Engineer: The target is the thiamine biosynthesis protein ThiS from the Bacteroidota/Chlorobiota group.

Target sequence: MNIKINGEILELNEKTNLSEFVTHRLNGKEPRGIAVALNDMIIPKSKWNETILSENDNVEIVHAVQGG

Starting nanobody, numbered sequentially along the chain: QVQLQESGGGLVQAGGSLRLSCAASGNIPIIRVMGWYRQAPGKEREFVASISRSGRTYYADSVKGRFTISRDNAKNTVYLQMNSLKPEDTAVYYCAVIASRSSSDNDLYVYWGQGTQVTVSS

Predicted structure:
Amino acid sequence: MNIKINGEILELNEKTNLSEFVTHRLNGKEPRGIAVALNDMIIPKSKWNETILSENDNVEIVHAVQGG
Amino acid sequence: QVQLQESGGGLVQAGGSLRLSCAASGNIPIIRVMGWYRQAPGKEREFVASISRSGRTYYADSVKGRFTISRDNAKNTVYLQMNSLKPEDTAVYYCAVIASRSSSDNDLYVYWGQGTQVTVSS
């Protein structure tokens, strides 16, 4: 299945949730100071495990900034 | 630095309407996505609606047909027209934006507002 990650197409061979996906993209590092948008929706970290990636999903890993 | 200012919250009777506004200011060259989220007491913050720079919209199922998101790109302002309000819509509503800091910066950033209270009485 194909998804978009930060503007690039990526093929996933298996069903993957956001938590697994982010962990892999960060090489196991803690996701400090980041947020994830899925299809223009910000997904809180508490929901990453239950959020399953689907065909043509648009994923953006972005910097989380404290409000100014 | 980006600053978000929400307005338009308040107390309204069930069946009524409110219009929320959120203006983004500061050094913001490109705002890709603007959106609204809400948090009721004892619940997690949930998605309400988003709008892209090109005008593509998404809505939570619980608000479809009642709420309308729009944006004014010249003013960097997002609006949420809330009609047919229900007590279940009572929450603090937060504005959020996804933006780059410059046209040459590939990194994206999420900024949050401070929130505005919406209370719907039965």

Analyst: Every structure and outcome here is a computed prediction, with nothing measured in a lab.

Engineer: What consequence does V110I/Y111L in the binder have for binding?

Analyst: Predicted binding becomes far weaker. In the starting design, V110 in CDR3 packs against target I42 and V62 and forms backbone hydrogen bonds with target H63 and V65, while binder Y111 rests on V65. The variant cannot be placed reliably, and neither mutation can be blamed alone. The starting design remains the baseline.

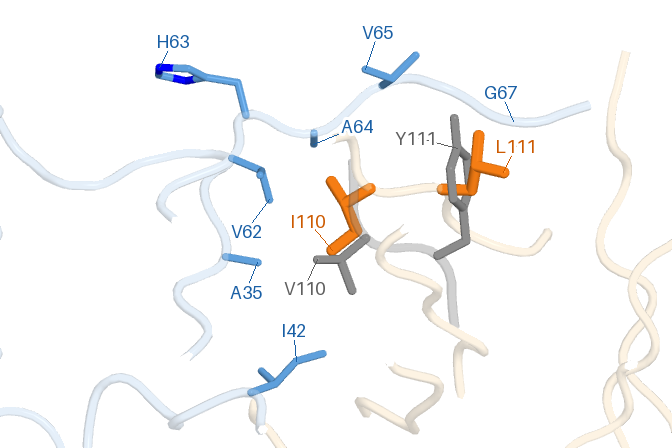
V110I/Y111L is shown near target I42, V62, H63 and V65, with old side chains gray, new ones orange and target residues blue. Only one of the repeated predictions is pictured each time, with dashes for its possible hydrogen bonds; the text follows the consensus of the predictions, so the two can differ.

Engineer: Is the R53S variant expected to keep, gain or lose binding?

Analyst: It is likely to gain binding, and becomes the baseline. Neither arginine nor serine at this CDR2 position touches the target consistently. Elsewhere, binder R32 gains a salt bridge with target D40, so the benefit may be indirect.

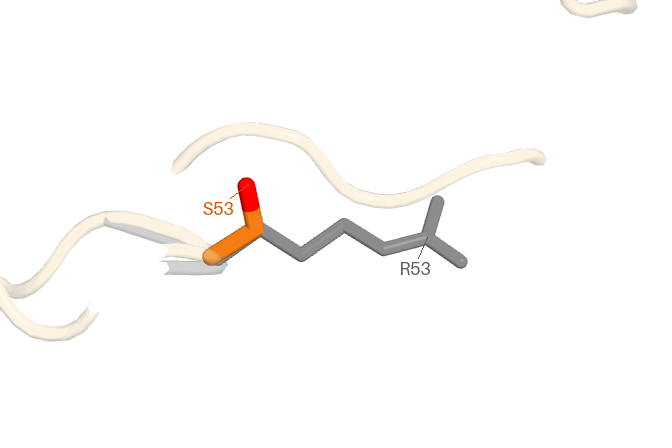
R53S is shown with no target residue close enough to draw.

Engineer: Characterise the binding outcome of L108F.

Analyst: Predicted binding is greatly impaired, so leucine stays. L108 in CDR3 lies against target strand residues E60 and V62. Phenylalanine keeps the V62 contact and the backbone hydrogen bond with target H63, but loses E60, and binder V110 loses its contact with target A64. The larger ring may disturb how CDR3 lies along the strand.

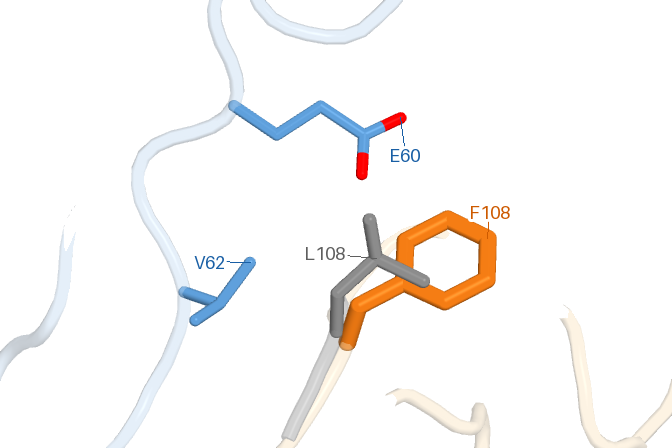
L108F is shown with target E60 and V62.

Engineer: Is the effect of V110K on affinity positive, negative or null?

Analyst: Strongly negative in the prediction, so it is dropped. Binder V110 sits against target I42, V62 and A64, and with lysine no dependable complex emerges. Burying a charge among those nonpolar side chains is probably costly.

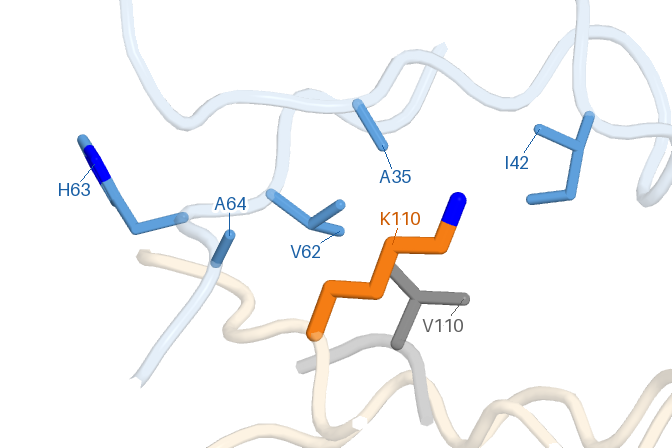
V110K is shown with target A35, I42, V62, H63 and A64.

Engineer: What does I98V/D107N do to binding?

Analyst: Modelled binding becomes much weaker, and the baseline stands. Both positions are in CDR3. Binder I98 packs against target I42, whereas the shorter valine only grazes I42 and V62. Binder residue 107 contacts target H63 either way, and binder Y58 loses contact with target N39. Looser packing or the lost negative charge could be responsible, but this trial cannot separate them.

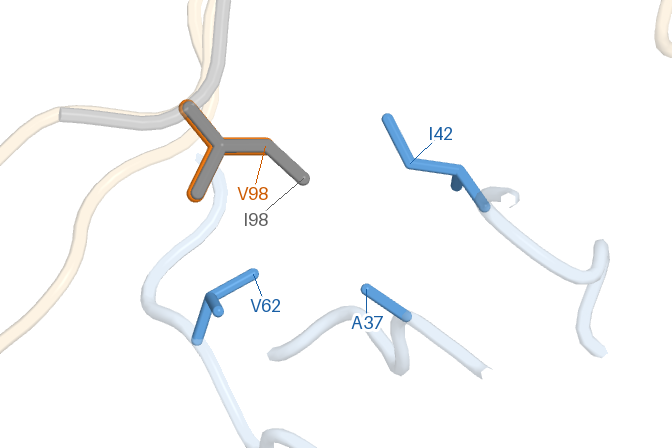
I98V is shown with target A37, I42 and V62.

Engineer: Should S50K/L108V keep, gain or lose binding?

Analyst: It is likely to lose a great deal, so neither mutation is kept. S50 in CDR2 hydrogen-bonds to the backbone of target D40, and binder L108 touches target E60 and V62. The variant has no trustworthy placement. Lysine might crowd the target loop, or valine might fall short of the strand.

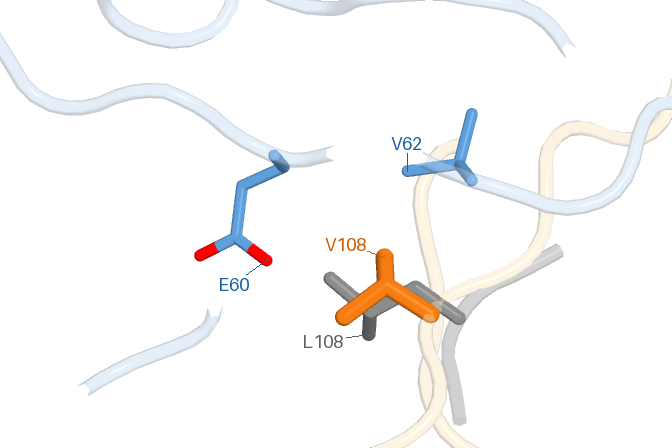
L108V is shown with target E60 and V62.

Engineer: Characterise the outcome of Y111I.

Analyst: Computed binding is severely impaired, so tyrosine stays. Y111 in CDR3 rests against target V65, which isoleucine hardly reaches. Binder R32 also loses its salt bridge with target D40, and binder D107 its contact with target H63. The broad ring may help seat the wider interface.

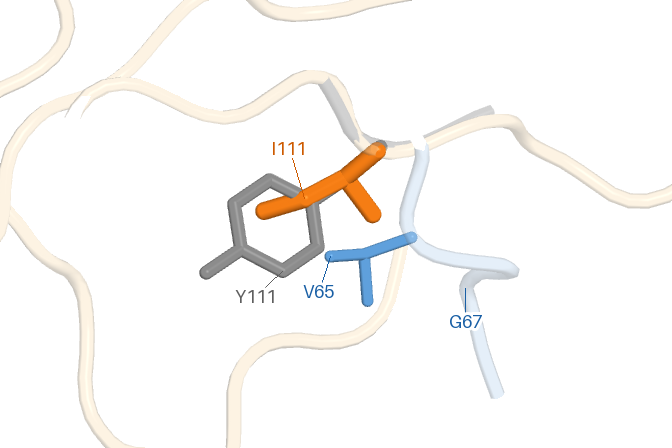
Y111I is shown with target V65 and G67.

Engineer: Is R32L/Y58L positive, negative or null for affinity?

Analyst: The predicted effect is strongly negative, and the pair is dropped. R32 in CDR1 forms salt bridges with target D40 and E60, while Y58 in CDR2 lies against target N39 and D40. The variant's position on the target is uncertain. Leucine cannot pair with those acids, though the two mutations' shares in the loss are unknown.

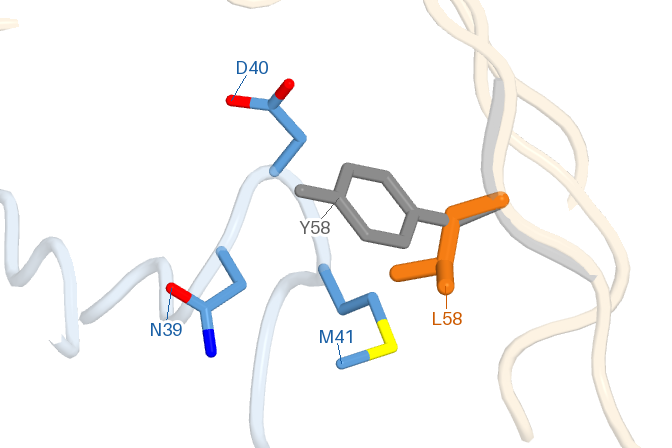
Y58L is shown with target N39, D40 and M41, with the variant laid onto the earlier design's pose.

Engineer: What consequence does R32S have for binding?

Analyst: Binding is predicted to weaken, so arginine stays. Serine makes no lasting target contact, where arginine bridges target D40 and E60. Removing a positive charge beside two acidic residues is a plausible cause.

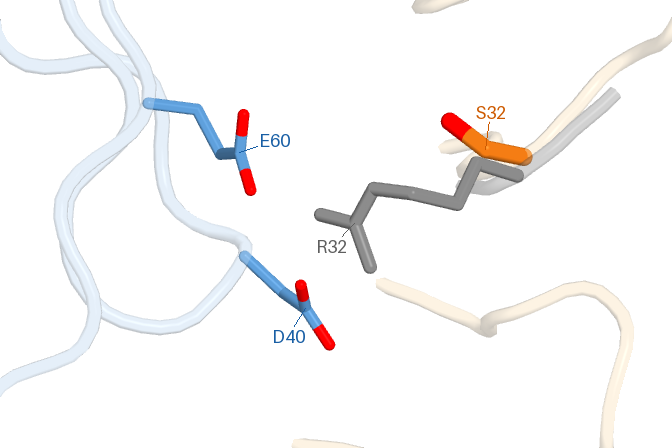
R32S is shown with target D40 and E60.

Engineer: Is S50V expected to keep, gain or lose binding?

Analyst: It is likely to lose binding, and is not kept. Valine still touches target D40 but lacks the hydroxyl with which serine can bond to its backbone. Binder Y58 also loses its packing against target N39 and D40. This suggests that a small hydrogen-bond donor suits binder position 50.

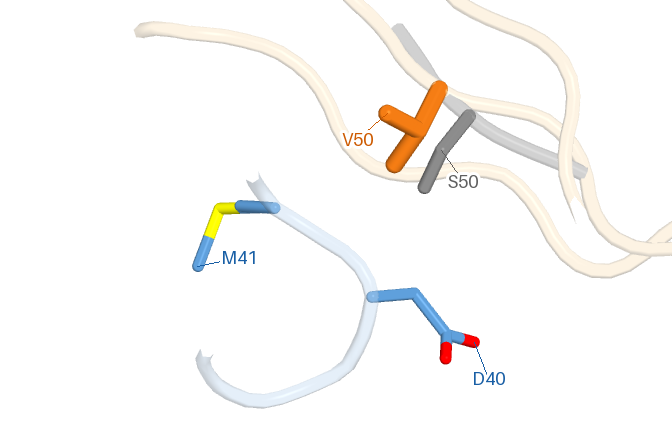
S50V is shown with target D40 and M41.

Engineer: Characterise the binding outcome of V33I/V110M.

Analyst: Predicted binding is greatly impaired, and the baseline stands. V33 in CDR1 touches target D40, and binder V110 sits against target I42, V62 and A64. No reliable arrangement emerges for the variant. Both replacements are hydrophobic, and the contacts do not explain the loss.

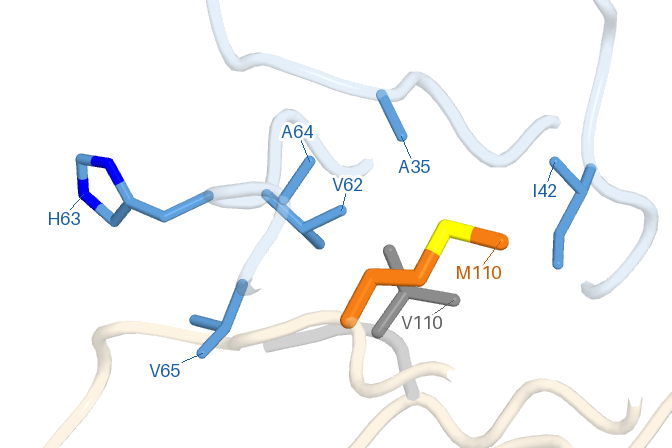
V110M is shown with target I42, V62, H63, A64 and V65.

Engineer: Is the effect of S53R/Y58Q positive, negative or null?

Analyst: About null for predicted affinity, so the baseline keeps S53 and Y58. The restored arginine again has no stable target contact. At binder position 58, glutamine replaces packing against target N39 and D40 with a hydrogen bond to the N39 backbone. Since serine at 53 is favored on its own, glutamine may be offsetting the reversal, but it is not tested alone.

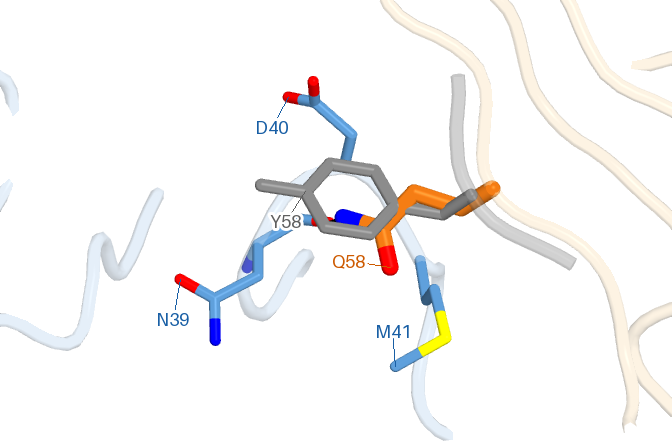
Y58Q is shown with target N39, D40 and M41.

Engineer: What does R32K do to binding?

Analyst: Modelled binding is about unchanged, and R32 stays. Lysine holds neither of arginine's salt bridges with target D40 and E60, nor any other steady contact. Serine also lacks them yet fares worse, so positive charge near these acids may matter more than a fixed pairing.

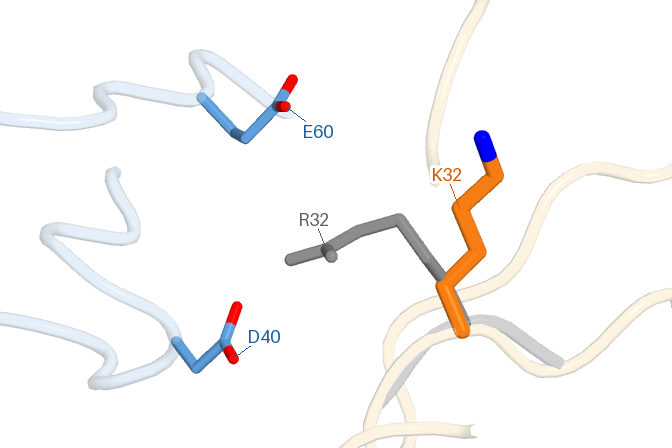
R32K is shown with target D40 and E60.

Engineer: Should V33I/V110L keep, gain or lose binding?

Analyst: It is likely to gain binding, and both mutations join the baseline. Binder I33 touches target D40 as valine does. Binder L110 keeps the packing against target I42 and the backbone bonds with H63 and V65, but gives up V62 and A64. Binder Q114 gains contact with target G68, while binder Y58 loses target N39.

This variant differs from V33I/V110M only at 110, so leucine is clearly favored over methionine, perhaps for its shape. The gain over the two valines cannot be assigned to either mutation alone.

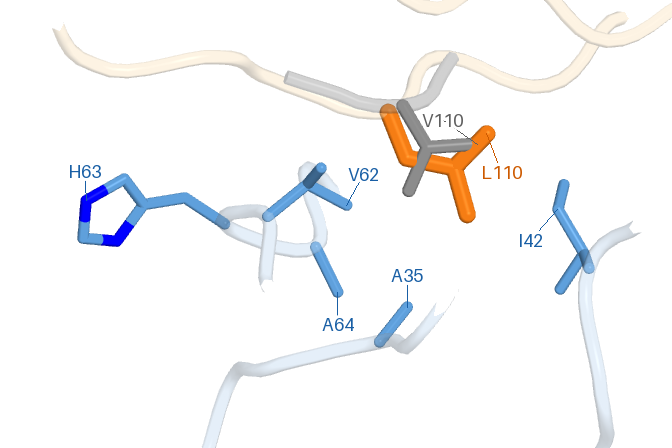
V110L is shown with target A35, I42, V62, H63 and A64.

Engineer: Characterise the outcome of L110E.

Analyst: Computed binding is severely impaired, so leucine stays. Binder L110 rests on target I42 and bonds to the backbone of H63 and V65, whereas the glutamate variant cannot be placed with confidence. Together with the lysine result, this suggests that the nonpolar site tolerates neither charge.

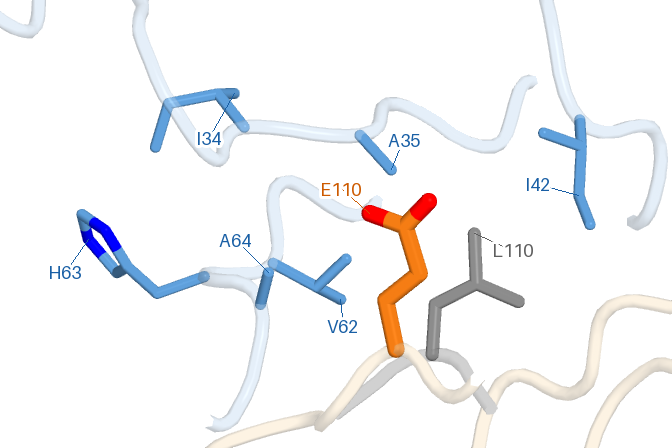
L110E is shown with target I34, A35, I42, V62, H63 and A64.

Engineer: Is the effect of Y58N on affinity positive, negative or null?

Analyst: Positive in the prediction, and it joins the baseline. Binder Y58 packs against target D40, while asparagine only brushes N39 and D40. The contact between binder Q114 and target G68 also disappears. These contacts do not explain the gain, though a smaller polar residue may sit more easily beside this loop.

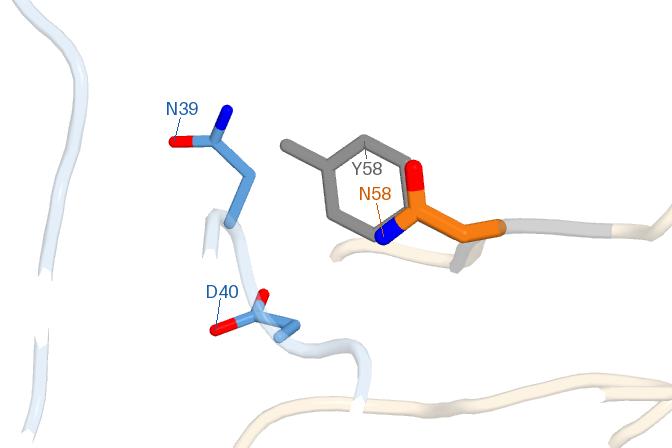
Y58N is shown with target N39 and D40.

Engineer: Which design is best overall?

Analyst: The one carrying V33I/R53S/Y58N/V110L. Its predicted binding is far better than the starting design's, and its interface is modelled with confidence.

Final sequence: QVQLQESGGGLVQAGGSLRLSCAASGNIPIIRIMGWYRQAPGKEREFVASISSSGRTNYADSVKGRFTISRDNAKNTVYLQMNSLKPEDTAVYYCAVIASRSSSDNDLYLYWGQGTQVTVSS

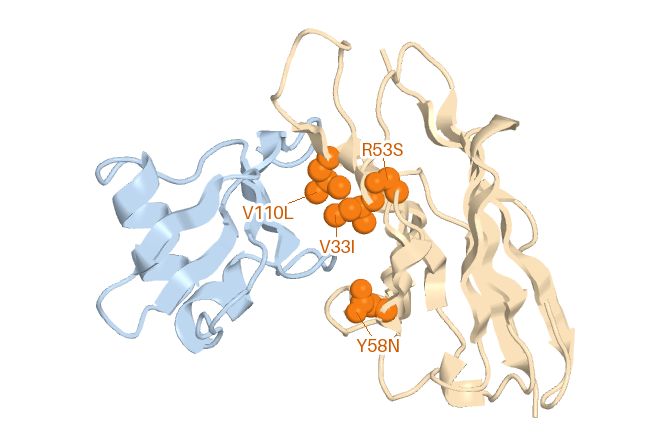
The whole final complex is shown with the target pale blue, the binder pale orange and the side chains that differ from the start as orange spheres.

Engineer: What does this target want from a binder?

Analyst: The predictions favor a CDR3 that runs along the target strand, with binder L108 and L110 making backbone hydrogen bonds to target H63, and L110 also to V65. Nonpolar packing surrounds this pairing: binder L108 meets target V62, binder L110 meets target I42, and binder Y109 and Y111 meet target V65. Binder I98 and D107 are best kept, although they are only tested together. In the framework, Y37 and W112 contact target I42, and F47 contacts target M41, but no trial varies them.

Around the target's acidic D40 and E60, the predictions favor arginine or lysine at binder position 32 and a small hydrogen-bond donor, serine, at 50. Binder I33 packs against target D40, and the untested binder R56 forms a salt bridge with it. Serine at binder position 53 and asparagine at 58 are preferred despite making little or no contact.

In the binder, the predictions argue against a charge at 110, phenylalanine at 108, isoleucine at 111, valine at 50 and loss of the positive charge at 32. Hydrophobicity alone does not appear sufficient at 110, where valine and leucine are accommodated but methionine fares far worse than leucine.